Q: The target is a cupin domain-containing protein from the Terrabacteria group.

Target: MSTYPSFQRINLKDLYQRITDDYQNFIVNEVDESCMHLAVMTGTYPWHRHPDADELFLVLEGELIIEFKEHEAVTLHPYEIFTIPAGIIHRTRTTQRSVNLCFEHTQATTEFV

Starting nanobody, numbered sequentially along its chain: QVQLVESGGGVVQPGRSLRLSCAASGSVSSIDIMGWYRQAPGKQRELVASIRIRSGRTNYADSVKGRFTISRDNSKNTMYLQMNSLKPEDTAVYYCYAIALESIGPYIGAKIRYWGQGTQVTVSS

A model of the two together, with the target as the first chain:
């Protein structure tokens, strides 16, 4: 059975509030050719890029620091968003637990640097 | 890790049909998308068709819409590309691909693209 539910309310807080792991990332749903990931993280995700896809972050709890090789770092607070264009090398870092959404093309893949 | 093996390529006359197969093995439960790319000599690889495993939603390149159909079997271990009304411009190496959500270390997951070895399709009179 391979579905992401339509016609079904999904409460994101219900999905993440019991997660105590330092990192969880899973697809919550899809819209057209895009999907939404929910991530709970503490720490640093390694330097990487998505060669063929833009990536939009939205923070729900905590903060997310996005660091770049050739651009100034950006810190996202709850309800702030930021789009990283395809091909841009970045890493994400938190000082404490961060809950965030990531919106990207379903075909998006990761290349580690 | 996911391994992909294509089969079913060959030489056919224009207007005829071929069916490609792609058998997946390894961590098949982590596969989110399967599909086909093709590459003609001297050209970039281009997406031909894809299927999202969980939703069943398909996508096709404009050049193949109405002629090609992507499908999978009940086990979800093998994917097919039915290629009807073949044209000389369909001549290419066809690659099966998959995108899987892999665990690549403690507390690190990533979407990883896997490729098959490719199978040649030649459409000529």

A: All structures and outcomes here are computed predictions, not measurements.

Q: In the binder's CDR3, Leu101 grazes target Asn25, and Ala110 rests against target Thr110 and Phe112. What's the predicted binding outcome of Leu101Met with Ala110Leu?

A: A reduction, so the starting design stays. The variant has no reliable pose. Leucine may be too bulky for alanine's place, but either mutation could be responsible.

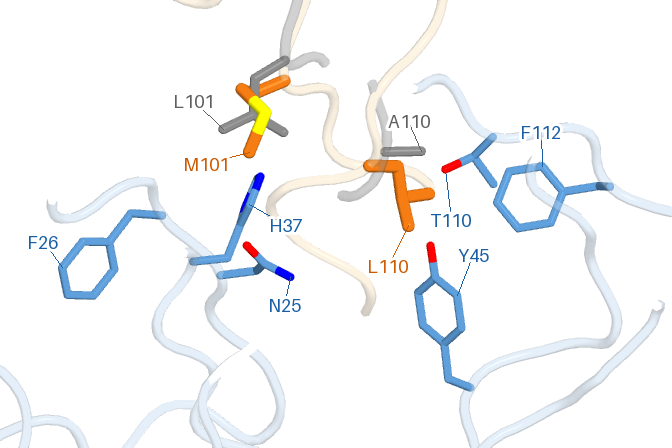
Ala110Leu and Leu101Met near target Asn25, Thr110 and Phe112, with old side chains gray, new ones orange and target residues blue. Only one of the repeated predictions is pictured each time, with dashes for its possible hydrogen bonds; some don't hold up in repeat predictions, and the text doesn't count them.

Q: CDR3's Ile99 lies against target Gln107 and Thr109. If the best design so far acquires Ile99Arg and Ala110Asp, which way would binding move?

A: Sharply downward, the prediction says, and the new contacts are uncertain. Both mutations put charges where nonpolar side chains sat against the target, and shielding a charge from water is probably costly.

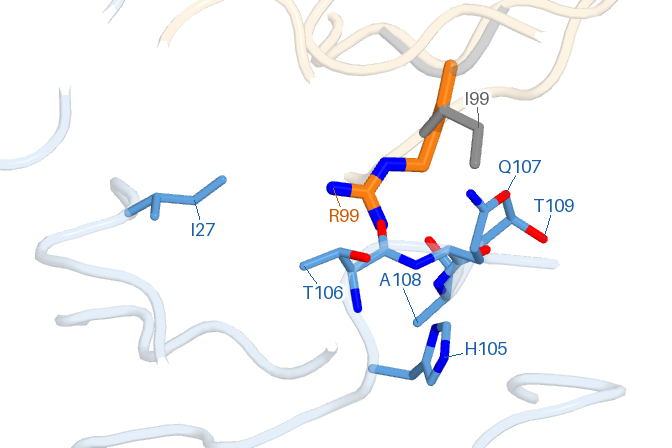
Ile99Arg, overlaid on the earlier design's pose, near target Gln107 and Thr109.

Q: CDR3's Lys111 forms a salt bridge with target Glu104, touches Ala108 and pairs backbones with Thr110. Does Lys111Ser improve binding?

A: No, predicted binding is far worse, with no dependable pose. Serine can still make backbone hydrogen bonds, so the likely loss is lysine's reach and positive charge.

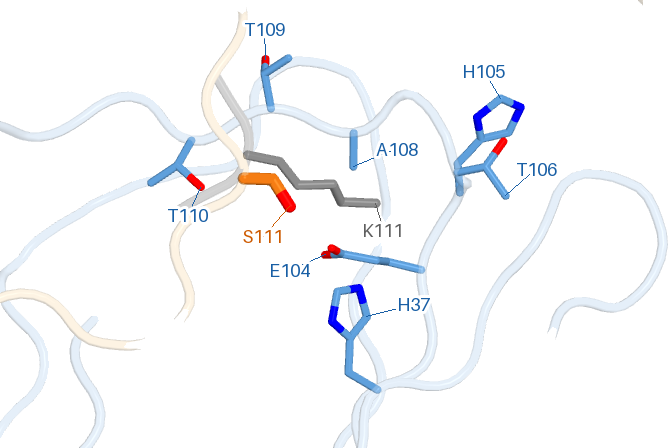
Lys111Ser near target Glu104, Ala108 and Thr110.

Q: CDR2's Arg54 touches target Ser2 and Tyr4, hydrogen-bonding to the latter. What's the outcome of Arg54Ser?

A: A reduction in predicted binding. The variant's placement is unclear, but serine is plausibly too short to reach the target's N-terminal stretch.

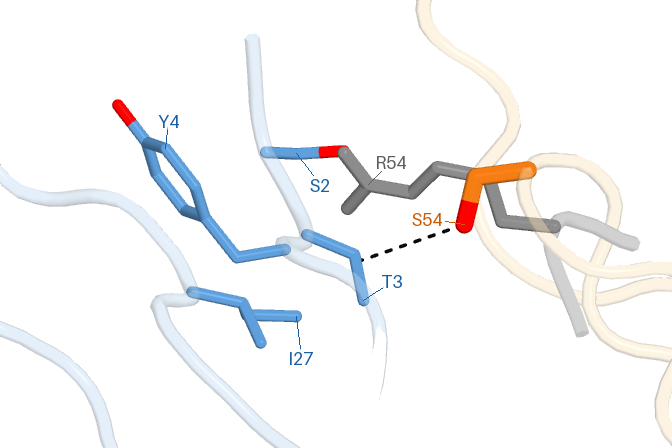
Arg54Ser beside target Ser2 and Tyr4.

Q: In CDR3, Tyr97 hydrogen-bonds to target Gln107, while Ile108 meets target Tyr45, Pro46 and Phe112. Where would Tyr97Leu with Ile108Leu move binding?

A: Downward, by prediction, leaving no trustworthy contacts to inspect. Leucine lacks tyrosine's hydroxyl, so losing the Gln107 bond may matter, though this pair doesn't separate the two effects.

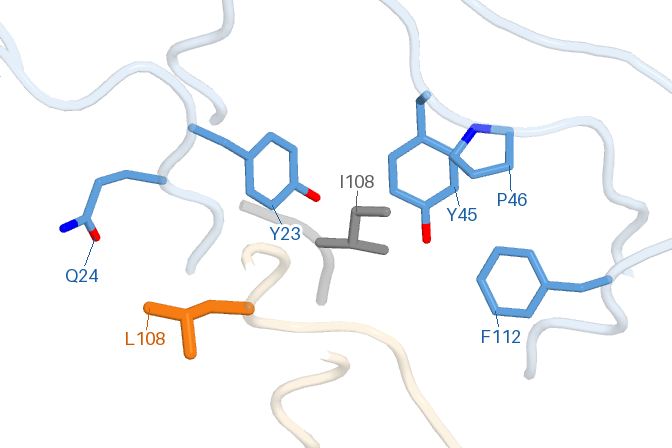
Ile108Leu, overlaid on the earlier design's pose, near target Tyr45, Pro46 and Phe112.

Q: CDR1's Asp32 brushes target Tyr4, Ile27 and Thr106. CDR2's Arg52 salt-bridges target Glu30 and Glu33, touches Thr106 and bonds to the backbone of the target's own Asp32. Does Asp32Ile with Arg52Lys help?

A: No, modelled binding is worse and the pose unresolved. Lysine keeps the charge but may not replace arginine's broad, multiply bonding tip. Asp32Ile could also contribute.

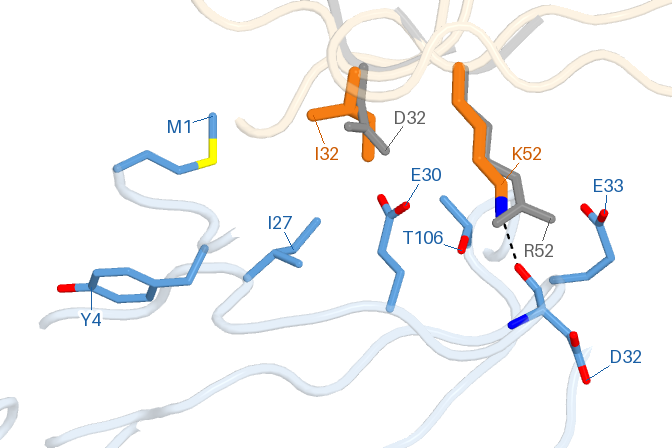
Arg52Lys and Asp32Ile near target Ile27, Glu30 and Glu33.

Q: What's the outcome of Arg52Asp alone, at that same glutamate-facing position?

A: A predicted reduction. No clear pose emerges, but aspartate presumably forfeits the salt bridges and faces repulsion from the acidic patch.

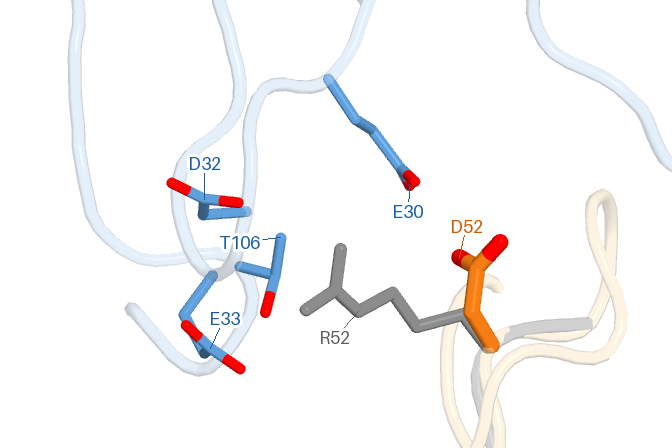
Arg52Asp, overlaid on the earlier design's pose, near target Glu30, Asp32 and Glu33.

Q: CDR2's Arg57 forms a salt bridge with target Asp32. Which way would Arg57Ala take binding?

A: Downward is the expectation. The geometry is uncertain, but alanine cannot pair with an acid, which again suggests this patch favors positive partners.

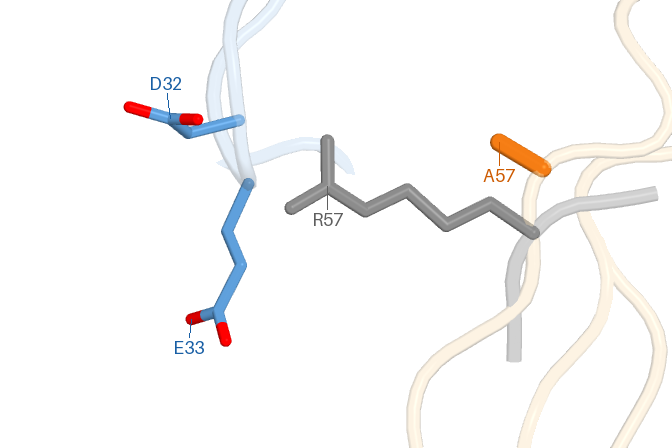
Arg57Ala beside target Asp32 and Glu33.

Q: CDR1's Ile33 sits against target Thr106 and Gln107. Does Ile33Leu, together with Arg52His opposite the glutamates, strengthen binding?

A: No, computed binding is far worse, without a settled pose. Histidine is shorter than arginine and mostly neutral, so it probably misses the salt bridges. The leucine's share is unknown.

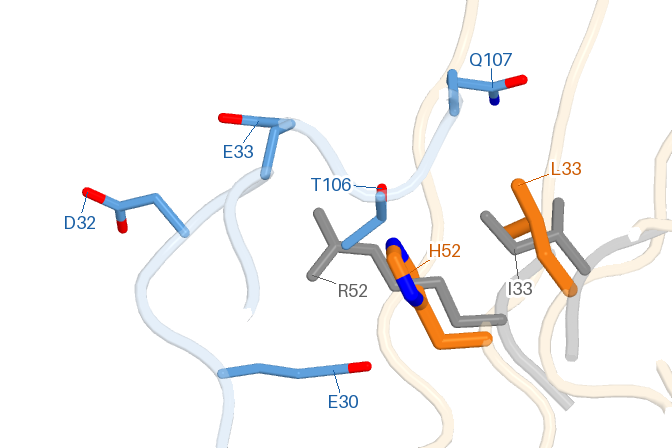
Arg52His and Ile33Leu near target Glu30, Glu33, Thr106 and Gln107.

Q: What's the outcome of replacing that salt-bridging arginine through Arg52Trp?

A: A large predicted reduction, so the starting design remains the best so far. Tryptophan can't be placed reliably, but a bulky, uncharged ring seems poorly suited to these acids.

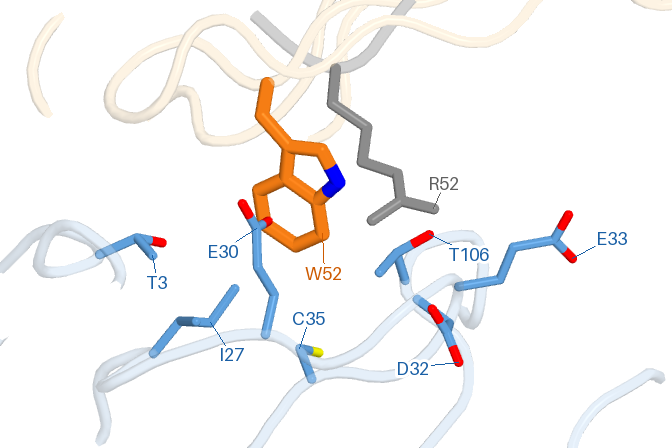
Arg52Trp near target Glu30, Glu33 and Thr106.

Q: CDR3's Ile112 only skims target Thr109 and Thr110. If the design acquires Ile112Tyr, where would binding go?

A: Upward, by prediction, making this the best design so far. Tyr112 contacts target Phe112, and the loop's contacts shift: binder Tyr107 gains target Pro46 and Phe112, and binder Ile108 gains target Tyr23. Added aromatic packing may outweigh the losses, which include binder Ile104's contact with Phe112 and binder Arg54's bond to Tyr4.

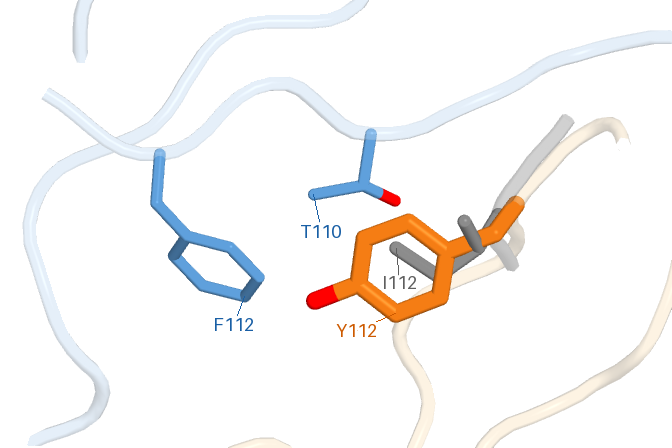
Ile112Tyr beside target Thr110 and Phe112.

Q: CDR3's Gly109 now makes only glancing contact with target Asn25 and Tyr45. Does Gly109Ile make the nanobody bind better?

A: No, it is predicted to bind far worse, with no reliable pose. With these neighbors, the loop may be unable to accommodate a branched side chain.

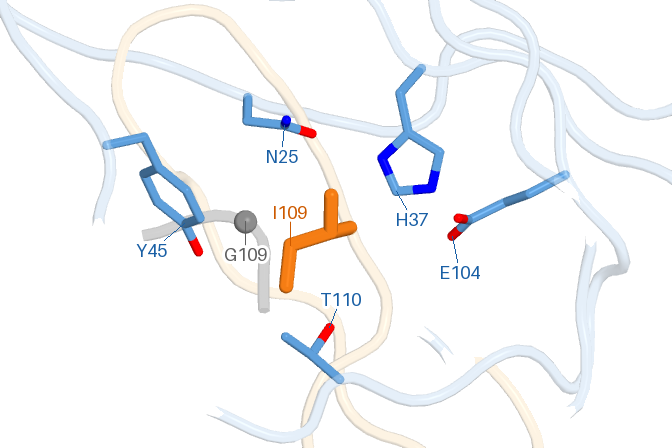
Gly109Ile, overlaid on the earlier design's pose, near target Asn25 and Tyr45.

Q: CDR2's Ser55 touches target Tyr4 and hydrogen-bonds to Glu30. CDR3's Tyr107 lies against target Pro46 and Phe112, its backbone bonding to Tyr45. What's the outcome of Ser55Gly with Tyr107His?

A: A large reduction in modelled binding. The new contacts are unknown, but glycine removes a hydroxyl and histidine offers a smaller, more polar ring. Either could hurt.

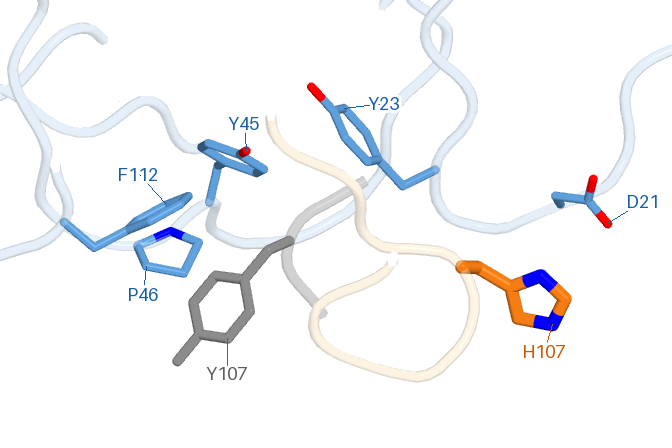
Tyr107His, overlaid on the earlier design's pose, near target Tyr45, Pro46 and Phe112.

Q: Binder Ile33 still rests on target Thr106 and Gln107, and CDR2's Asn59 hardly reaches target Glu33. Which way would Ile33Asn with Asn59Arg move binding?

A: Upward in the prediction, and both are carried forward. Asn33 hydrogen-bonds to Gln107 and the backbone of Thr106, Arg59 salt-bridges Glu33, and binder framework Tyr37 gains a bond to Gln107. Binder Arg52 gives up its packing on Glu33 and its bond to target Asp32's backbone. Better polar pairing probably explains the gain, though neither mutation is tested alone.

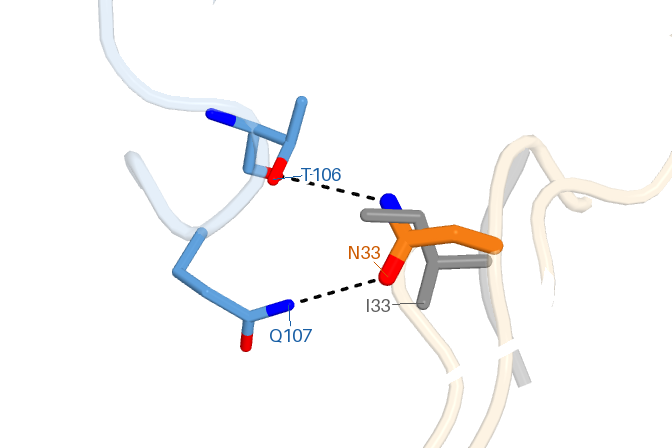
Ile33Asn beside target Thr106 and Gln107.

Q: Binder Ile108 now contacts target Tyr23 and Gln24, its backbone bonding to Tyr45, while binder Tyr112 just brushes target Thr109, Thr110 and Phe112. Does Ile108Leu with Tyr112Trp improve binding?

A: No, predicted binding stays about the same, and neither is kept. Leu108 retains Tyr23 and the backbone bond, Trp112 leans on Phe112, and binder Leu101 gains target Phe26 and His37. Losses, including binder Tyr107's contacts with Tyr45 and Pro46, may offset that.

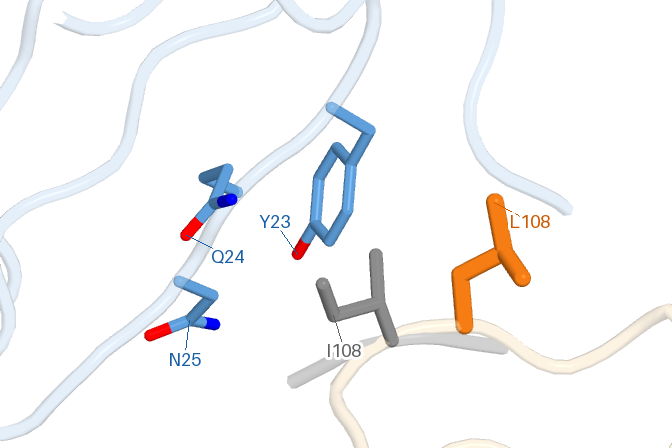
Ile108Leu near target Tyr23, Gln24 and Asn25.

Q: Binder Ile108 therefore stays against target Tyr23 and Gln24, with binder Gly109 grazing Asn25 and Tyr45. What's the outcome of Ile108Pro with Gly109Ile?

A: A predicted improvement, and both join the best design so far. Pro108 nestles against target Tyr23, Tyr45, Pro46 and Phe112. Ile109 touches Tyr23 and makes a backbone bond to Tyr45, while binder Tyr107 and Ala110 lose theirs. Gly109Ile alone fared badly, so proline may shape the loop to make room for isoleucine, although the background also differs at binder positions 33 and 59.

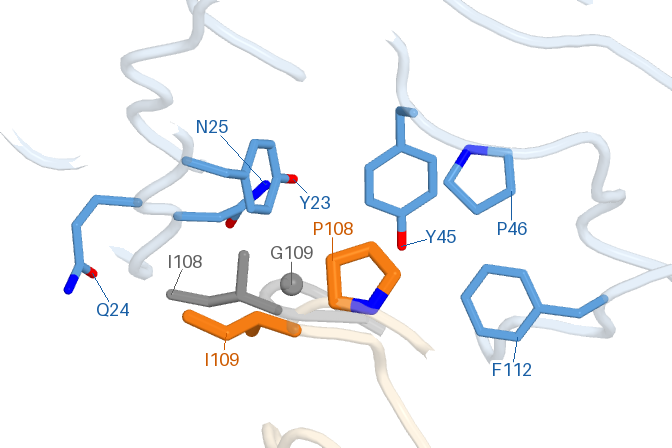
Ile108Pro and Gly109Ile near target Tyr23, Tyr45, Pro46 and Phe112.

Q: With binder Ile109 on target Tyr23 and bonded to Tyr45, where would Ile109Pro move binding?

A: Probably nowhere: the prediction is flat, so isoleucine stays. Pro109 keeps both contacts, although binder Pro108 loses Tyr23. Proline has no backbone NH, so the bond presumably uses its carbonyl, which either residue can supply.

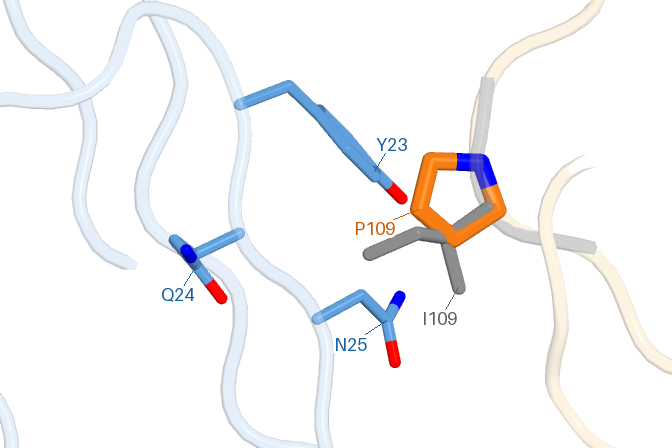
Ile109Pro near target Tyr23, Gln24 and Asn25.

Q: Which design comes out best overall?

A: The one carrying Ile33Asn, Asn59Arg, Ile108Pro, Gly109Ile and Ile112Tyr. Its predicted binding is far better than the start's, with moderate confidence in the modelled interface.

Final sequence: QVQLVESGGGVVQPGRSLRLSCAASGSVSSIDNMGWYRQAPGKQRELVASIRIRSGRTRYADSVKGRFTISRDNSKNTMYLQMNSLKPEDTAVYYCYAIALESIGPYPIAKYRYWGQGTQVTVSS

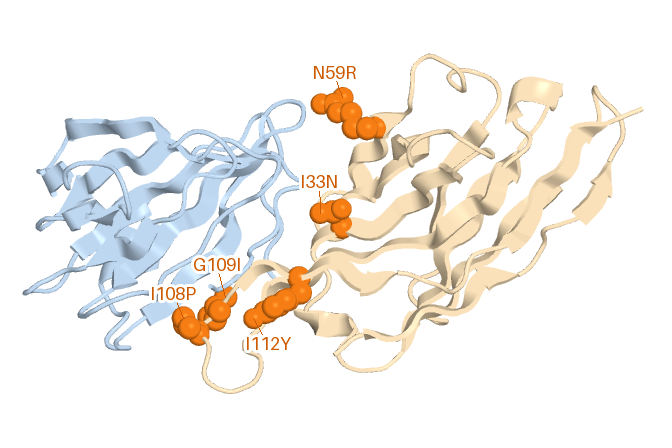
The whole final complex, with the target pale blue, the binder pale orange and side chains that differ from the start as orange spheres.

Q: What does this target want from a binder?

A: The predictions favor long, positive side chains facing its acids. In the final model, binder Arg52 pairs with target Glu30, Arg59 with target Asp32 while touching Glu33, and Lys111 with target Glu104. They also favor keeping arginine at binder positions 54 and 57, and surrounding target Gln107 with hydrogen-bonding partners, here Asn33, Tyr37 and Tyr97.

The target's ring-rich surface of Tyr23, Tyr45, Pro46 and Phe112 suits nonpolar CDR3 residues: Tyr107, proline at 108 followed by isoleucine or proline, a small Ala110 and an aromatic residue at 112.

The predictions disfavor replacing binder Arg52, trading Lys111 for serine, or introducing Ile109 beside Ile108. Bulk or charge at binder position 110 also looks unfavorable, though that evidence comes only from paired mutations.